The target is a glycoxylase from Legionella.

Target sequence: MSISNSNPFCWHELITPHLDQAKDFYTKLLGWQFIEHTINNSIYTMIIINDKEFGGIKQMTLDSASDSRAQWLSYLSVNNLNSILDQAKKLGAIIKTPMTAIGNYGHFAVITDPTGATVALWEPQSKCAMETQ

Starting binder sequence: QYTFRELERQARQLIDDVERLLKEEGDDGSEERRRDLEQLLSIVRNFIKEIRKFAGSDDSREARRNARRRLFRLFILFRLILN

In silico complex, binder last:
Amino acid sequence: MSISNSNPFCWHELITPHLDQAKDFYTKLLGWQFIEHTINNSIYTMIIINDKEFGGIKQMTLDSASDSRAQWLSYLSVNNLNSILDQAKKLGAIIKTPMTAIGNYGHFAVITDPTGATVALWEPQSKCAMETQ
Amino acid sequence: QYTFRELERQARQLIDDVERLLKEEGDDGSEERRRDLEQLLSIVRNFIKEIRKFAGSDDSREARRNARRRLFRLFILFRLILN
């Protein structure tokens, strides 16, 4: 198993039912700023650190689950998401969200690693799929 | 690895997709969904304007990484509107 590049996290998402409390906490703790978008009757909040967009906050609905379901979900860029998911399962990961397209721009999936940590994997659309180059 | 040219191409493709959805929904789409799509369109256009400034001034590894993060955000917003 190899890391095929510097493999930076490409996005970070806080998933929480308590949007305003989270904004207040991180503003007071770290000085974060936010830009809010209301989409599909939901608020998606962009996290601004040093004038750069770092990640977002997605407000989740409170269903029958406890508020301990709030979590950070980080996105790692990968090549060949199908192959990575096959390998992840062999290594003991659980697929929480199967490979899912975002339009024609790429695919993502969400896994739980063998230690119980959840992470998203993002494969941007390949050059062959996008153009003749 | 994405260049600023490739990031811009993907952003323009997103503009086309959003504009097509706006035309296809016409009078049957909700005002809220139309408003969300128009908001996204504005954000994507502003993104293109900004990455063109970076491509013209300094094409650094850090600048490309930051632009890639911002483009991914636009895909997340698009997904939220579609679902």

All structures and changes in binding described here come from computational prediction, not laboratory measurement.

## Trial 1: Tyr2Met

The starting binder is the first reference. Its Tyr2, at the beginning of helix 1, rests against the target's Pro124. Tyr2Met probably makes no difference to binding. The methionine finds no lasting partner, which suggests that the ring's contact with the proline contributes little. The reference is unchanged.

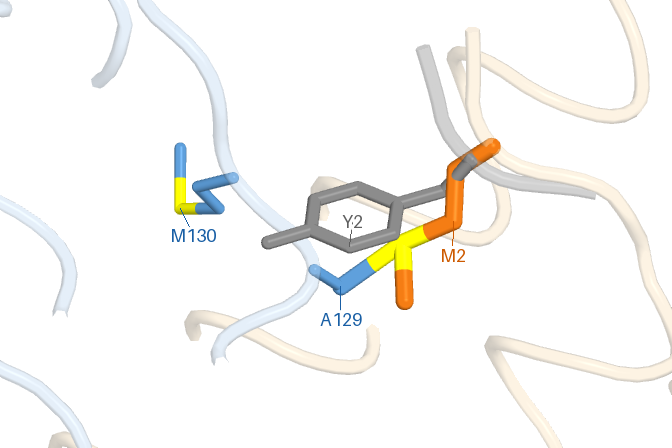
Tyr2Met near the target's Ala129 and Met130, with the old binder overlaid on the new pose; the old side chain is gray, the new one orange and target residues blue. Throughout, dashed lines are the polar contacts of just the one model drawn; the description keeps to bonds found in a majority of the models.

## Trial 2: Tyr2Leu and Leu77Arg

Tyr2Leu again replaces the ring beside the target's Pro124, while Leu77Arg replaces a helix 3 leucine lying against the target's His37, Ile39 and Met46. The predicted outcome, relative to the reference, is a loss. No reliable bound arrangement emerges, and both changes are dropped. A charge on this largely nonpolar patch is the likelier cause, since position 2 tolerates methionine, but neither change is tested alone.

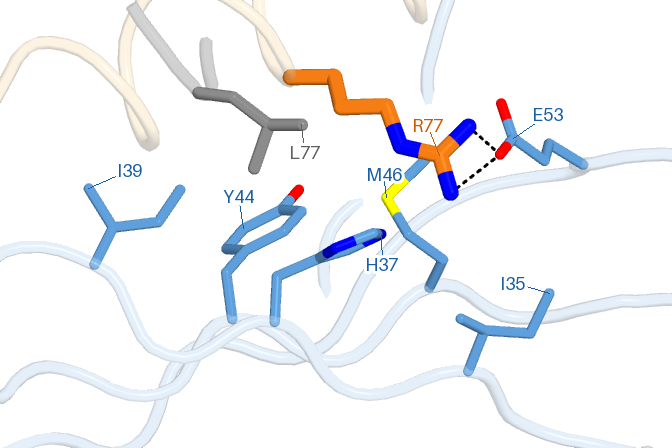
Leu77Arg among the target's His37, Ile39, Tyr44 and Met46.

## Trial 3: Phe75Tyr

The binder's Phe75, in helix 3, sits against the target's Tyr105 and Trp122. In short, Phe75Tyr likely means worse binding. The variant cannot be placed on the target with confidence and is discarded. Tyrosine adds only a hydroxyl, so this aromatic site may lack either room or a hydrogen-bond partner for it.

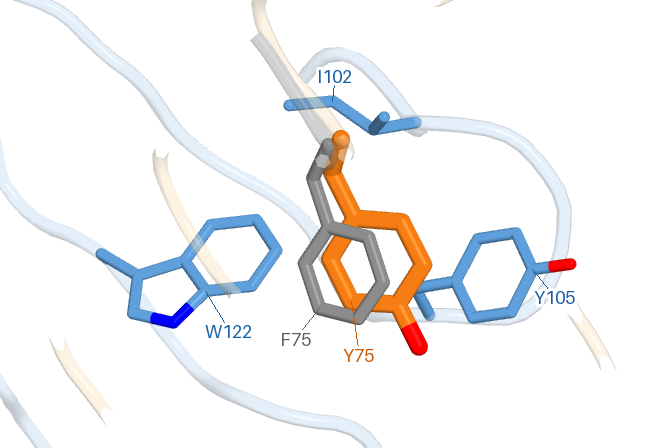
Phe75Tyr overlaid on the earlier design's pose, with the target's Ile102, Tyr105 and Trp122.

## Trial 4: Phe78Tyr

One helical turn along, the binder's Phe78 also touches the target's Tyr105. In the Phe78Tyr mutant, predicted binding is enhanced, and this design becomes the reference. The new ring keeps the contact, and the binder's Arg69 gains a hydrogen bond to the backbone of the target's Glu53. The hydroxyl has no evident partner, so local contacts do not fully explain the gain.

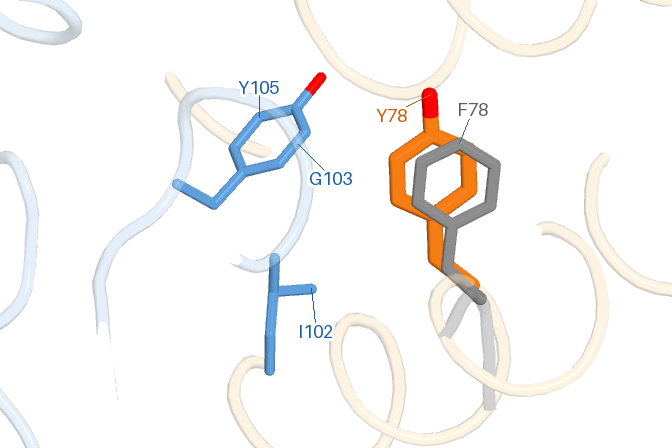
Phe78Tyr beside the target's Ile102, Gly103 and Tyr105.

## Trial 5: Asn66His

Here Asn66His is examined, at a helix 3 position that leans on the target's Lys52. Modelled binding is essentially unaffected. Histidine touches both Lys52 and Glu53 of the target, but this charged surface seems to accept either polar side chain equally well. The reference keeps asparagine.

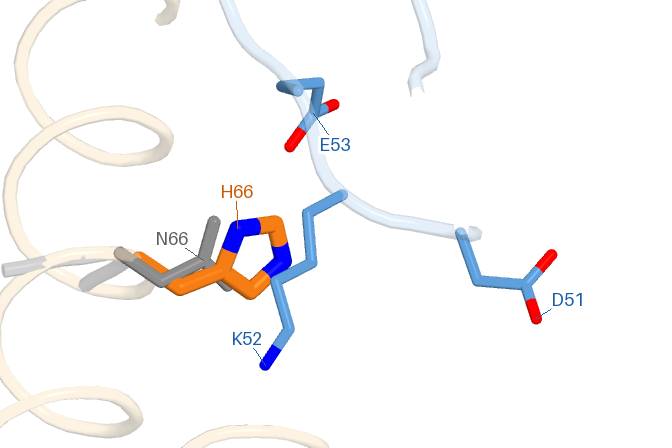
Asn66His next to the target's Asp51, Lys52 and Glu53.

## Trial 6: Gln1Ser and Gln10Leu

The binder's Gln1 has no stable contact, and its Gln10, in helix 1, only grazes the target's Tyr105. The predicted consequence of Gln1Ser with Gln10Leu is a gain in binding, and both are carried forward.

Ser1 forms a backbone hydrogen bond with the target's Lys127, against which the binder's Tyr2 now also rests. Leu10 meets the target's Met130, a natural partner for a nonpolar side chain. The pair may help helix 1 settle against the end of the target chain, though their shares cannot be separated.

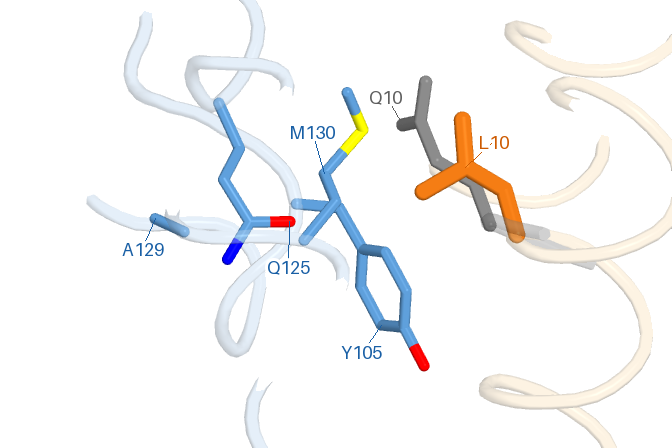
Gln10Leu with the target's Tyr105, Gln125, Ala129 and Met130.

## Trial 7: Gln13Arg

The binder's Gln13, in helix 1, lies against the target's Tyr105 and shares a backbone hydrogen bond with it. Gln13Arg probably leaves binding as it is and is not kept.

Arginine preserves both interactions, reaches the target's Gln133, and hydrogen bonds to its Gln125 and the backbone of its Met130. Such polar contacts near a chain end may do little more than replace bonds to water.

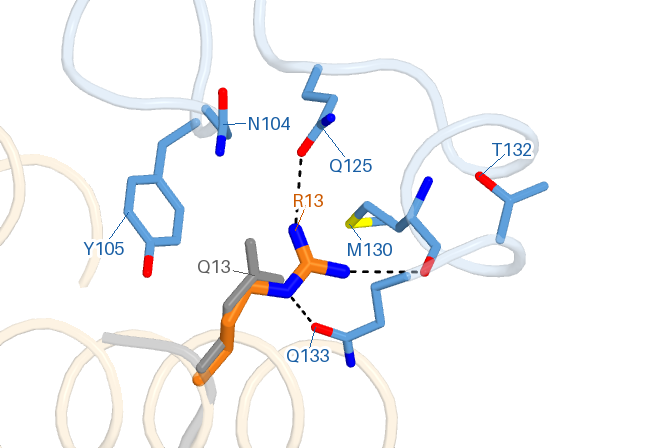
Gln13Arg with the target's Tyr105, Gln125, Met130 and Gln133.

## Trial 8: Arg73Phe and Arg79Asp

In helix 3, Arg73 lies across the target's Trp11, Met46 and Glu53, forming a salt bridge with the last. The binder's Arg79 touches the target's Ile102 and Phe108. Against the reference, the computed outcome for Arg73Phe with Arg79Asp is a wash, and neither is kept.

Phe73 gives up the salt bridge and contacts the target's Trp11, His37, Tyr44 and Met46, while the shorter Asp79 retains only Ile102. The binder's Leu77 loses the target's His37 and Met46, so the new ring may simply take over existing packing. Opposing effects of the two changes could also cancel.

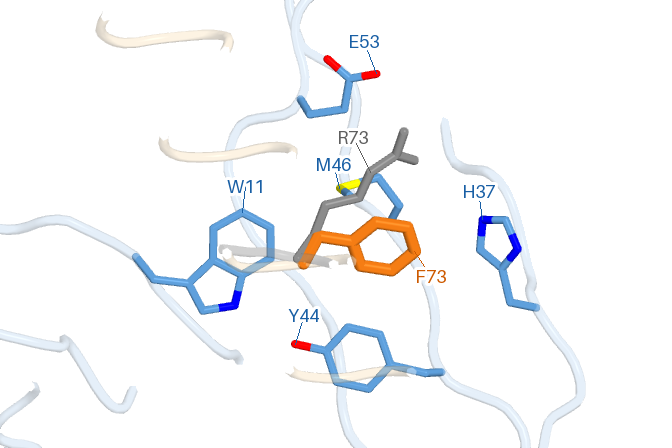
Arg73Phe among the target's Trp11, His37, Tyr44, Met46 and Glu53.

## Trial 9: Phe72Tyr

The binder's Phe72, in helix 3, nestles among the target's Trp11, Tyr75 and Trp122. The short version for Phe72Tyr is that binding is likely much worse, and phenylalanine stays.

The tyrosine touches the target's Cys10 and Trp122 but loses Trp11 and Tyr75. Burying a hydroxyl without a partner is costly, which may be what pushes the ring out of its aromatic seat.

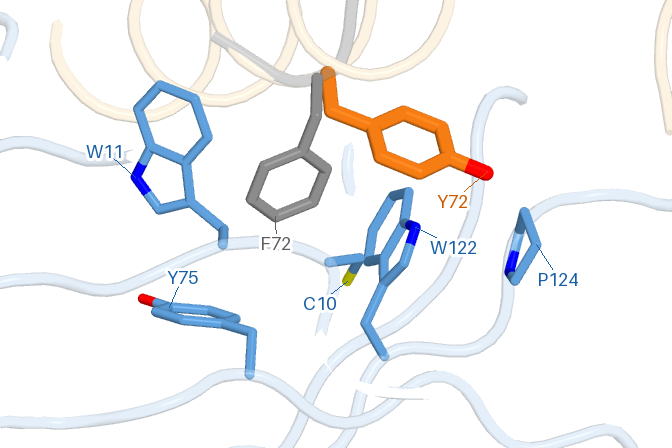
Phe72Tyr with the target's Cys10, Trp11, Tyr75 and Trp122.

## Trial 10: Glu32Pro and Leu82Val

The binder's Glu32, in helix 2, hydrogen bonds to the target's Asn41, and its Leu82, in helix 3, brushes the target's Gly103. For the mutant carrying Glu32Pro and Leu82Val, predicted binding is diminished, so the reference stands.

Neither new residue holds a contact. The binder's Arg73 also loses packing against the target's Glu53, as does its Leu77 against Met46. Proline cannot replace the hydrogen bond and valine suits helices less well than leucine, so either could be responsible.

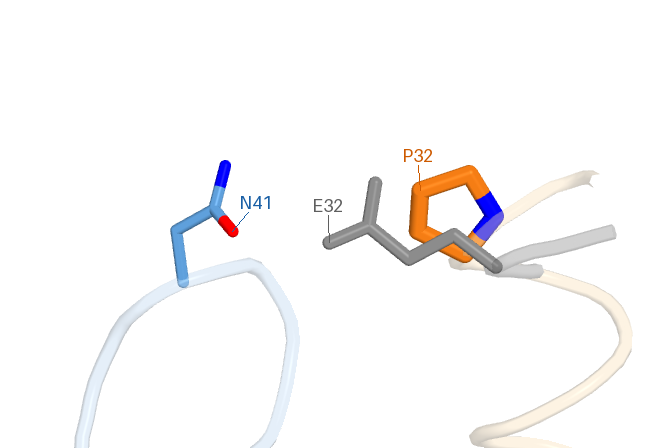
Glu32Pro near the target's Asn41.

## Trial 11: Leu14Glu

Leu14Glu alters a helix 1 residue that presses against the target's Tyr105 and shares a backbone hydrogen bond with it. Predicted binding is greatly diminished, and the change is rejected. No dependable complex is obtained. A carboxylate is probably a poor substitute for a nonpolar surface against the ring, and it may also disturb the packing of the binder's own helices.

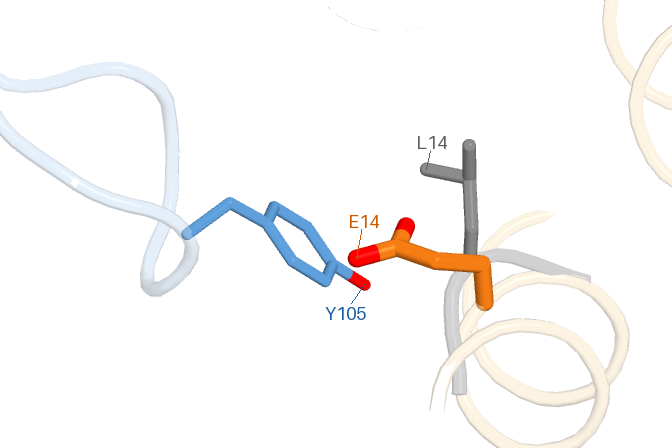
Leu14Glu overlaid on the earlier design's pose, beside the target's Tyr105.

## Trial 12: Gln39Leu and Phe75Val

The binder's Gln39, in helix 2, lightly touches the target's His37, Thr38 and Ile39, while its Phe75 contacts the target's Tyr105 and Trp122. The expected consequence of Gln39Leu with Phe75Val is a large loss of binding, and both are set aside.

The binder's placement becomes uncertain. Valine cannot fill the space of a ring, and together with the tyrosine result this suggests a close fit for phenylalanine at position 75. Gln39Leu may nevertheless contribute.

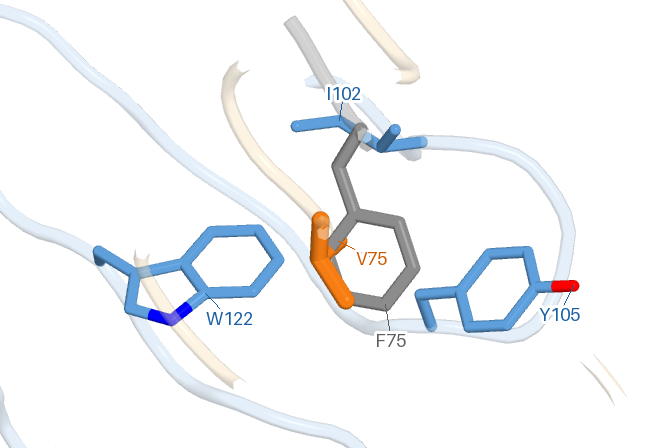
Phe75Val with the target's Ile102, Tyr105 and Trp122.

## Trial 13: Asp17Glu

The binder's Asp17, in helix 1, hydrogen bonds to the target's Tyr105. Asp17Glu probably impairs binding severely and is not adopted. The prediction settles on no trustworthy arrangement. Because the charge is unchanged, length is the likely problem: an extra methylene may carry the carboxylate past the position the hydrogen bond requires.

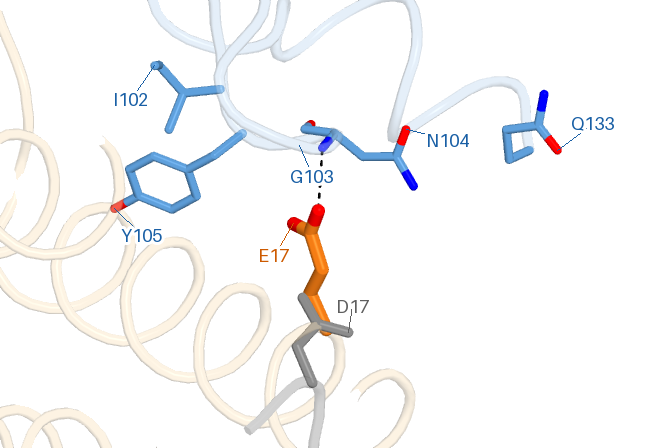
Asp17Glu near the target's Gly103, Asn104 and Tyr105.

## Trial 14: Ser1Glu and Glu6Tyr

The binder's Ser1 and Glu6 both engage the target's Lys127, through a backbone hydrogen bond and a salt bridge respectively. For Ser1Glu with Glu6Tyr, the predicted outcome is neither gain nor loss, and the reference remains.

Glu1 hardly reaches the lysine. Tyr6 lies against the target's Lys127 and Met130, while the binder's Tyr2 loses Met130. This end of the interface appears able to trade polar bonds for packing at little cost.

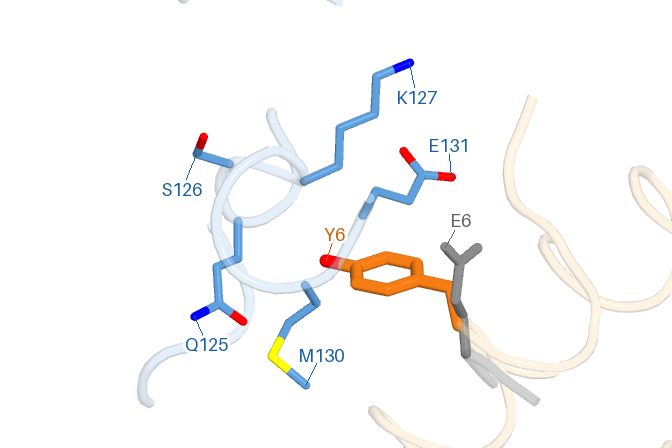
Glu6Tyr with the target's Ser126, Lys127, Met130 and Glu131.

## Trial 15: Tyr2Met and Leu7Tyr

In the reference, the binder's Tyr2 hydrogen bonds to the backbone of the target's Gln125 and touches its Lys127 and Met130. Leu7, also in helix 1, has no regular target partner. In brief, Tyr2Met with Leu7Tyr likely gives better binding, and this design becomes the reference.

Contacts do not explain the result. Neither new residue engages the target consistently, and the binder's Ser1 and Leu10 lose their holds on the target's Lys127 and Met130. The neutral result for Tyr2Met in trial 1 points toward Leu7Tyr, but that test used a different background, so the credit remains uncertain.

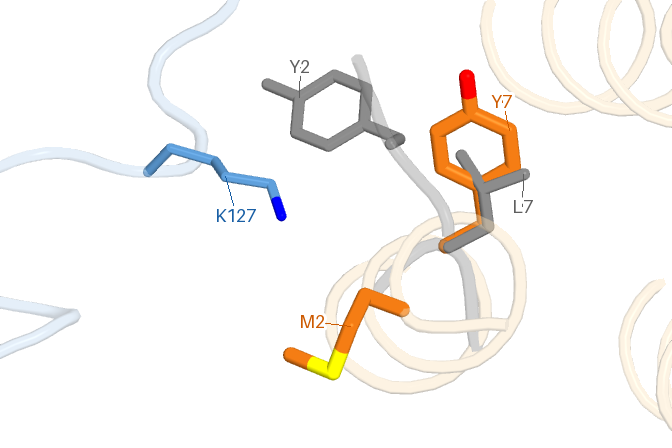
Tyr2Met and Leu7Tyr, with the old binder overlaid on the new pose and the target's Lys127 drawn.

## Trial 16: Tyr78Met

The binder's Tyr78 rests on the target's Tyr105. In the Tyr78Met mutant, computed binding is sharply diminished, so tyrosine is retained.

Methionine contacts the target's Ile102 instead, and the binder's Gln39 loses a hydrogen bond to the target's His37. New contacts from the binder's Arg70 and Arg79 do not compensate. Since phenylalanine and tyrosine both reach Tyr105, an aromatic ring seems to be what this position needs.

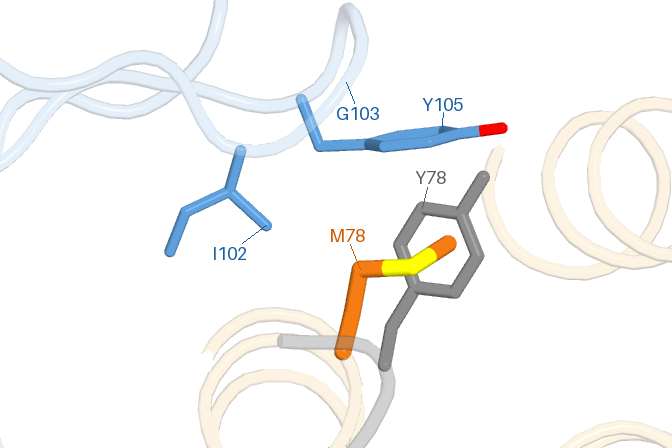
Tyr78Met beside the target's Ile102, Gly103 and Tyr105.

## Trial 17: Arg73Gly

Arg73Gly removes the binder side chain that spans the target's Trp11 and Met46 and forms a salt bridge with its Glu53. Modelled binding is enhanced, and the change enters the reference.

Glycine only skims Trp11 and Met46. However, the binder's Glu62 now touches the target's Lys52, and its Asn66 hydrogen bonds to the backbone of Glu53. The binder's Gln39 also switches its hydrogen bond from the target's His37 to the backbone of Thr38. Removing bulk may let the helices seat better, which would fit the lack of gain in the variant with phenylalanine here.

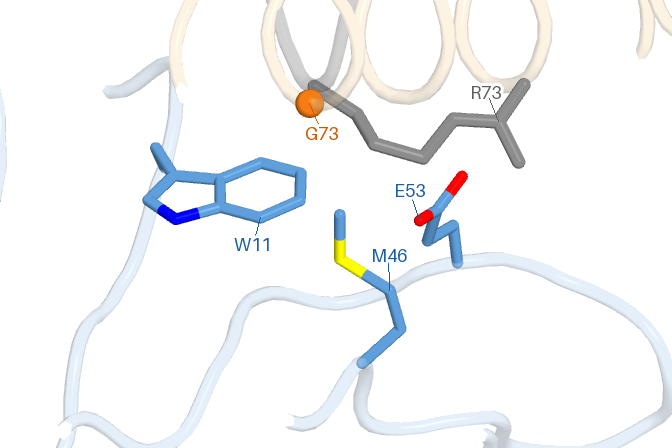
Arg73Gly with the target's Trp11, Met46 and Glu53.

## Trial 18: Leu10Phe and Ile76Phe

The binder's Leu10 now only grazes the target's Tyr105, Ser126 and Ala129, while its Ile76, in helix 3, fits against the target's Trp11 and Tyr44. The predicted consequence of Leu10Phe with Ile76Phe is a loss of binding, and neither is kept.

Phe10 remains marginal, and Phe76 adds a contact with the target's Tyr75. The binder's Glu6, however, loses the target's Ser126 and Cys128. Either larger side chain could shift the binder enough to outweigh the added packing.

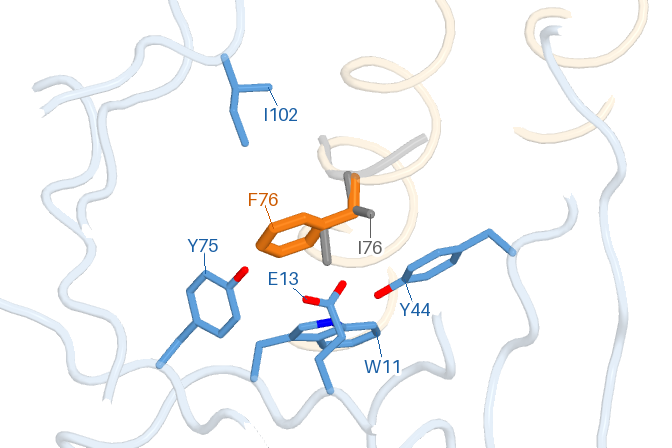
Ile76Phe among the target's Trp11, Tyr44, Tyr75 and Ile102.

## The resulting design

The best design comes from trial 17 and carries Gln1Ser, Tyr2Met, Leu7Tyr, Gln10Leu, Arg73Gly and Phe78Tyr. It is predicted to bind far better than the starting binder, and its interface is modelled with confidence.

Final binder sequence: SMTFREYERLARQLIDDVERLLKEEGDDGSEERRRDLEQLLSIVRNFIKEIRKFAGSDDSREARRNARRRLFGLFILYRLILN

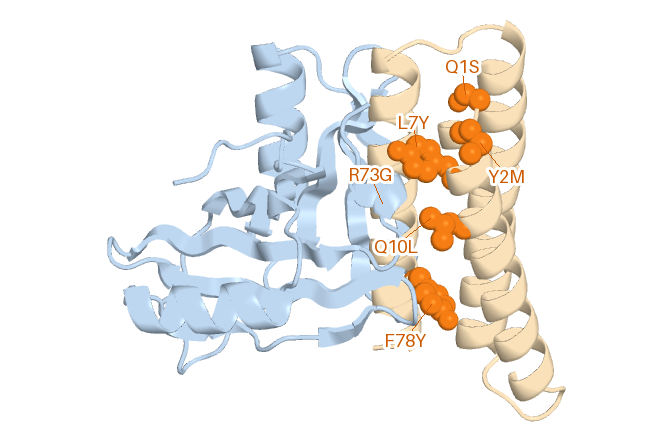
The final complex, with the target pale blue, the binder pale orange and side chains that differ from the start as orange spheres.

## What the target wants

The predictions favor a nonpolar face on helix 3. The binder's Phe72 fits among the target's Trp11, Tyr75 and Trp122, and its Phe75 against Tyr105 and Trp122; an added hydroxyl is disfavored at both. The binder's Ile76 and Leu77 cover the neighboring patch around the target's Tyr44, and its Leu80 and Ile81 meet the target's Ile39. Extra bulk at 76 and charge at 77 are best avoided, although that evidence comes from paired changes. At binder position 73, glycine is favored over arginine despite the lost salt bridge.

The target's Tyr105 is the other focus. The predictions favor surrounding it with a nonpolar Leu14, a short hydrogen-bonding Asp17 and an aromatic residue at 78, preferably tyrosine. Glutamate at 14 or 17 and methionine at 78 are strongly disfavored.

The beginning of helix 1 and binder positions 13 and 66 are more permissive, and extra contacts there do not by themselves improve predicted binding. The modelled complex rewards preserving the close fit around the target's aromatic residues above adding contacts at its edges.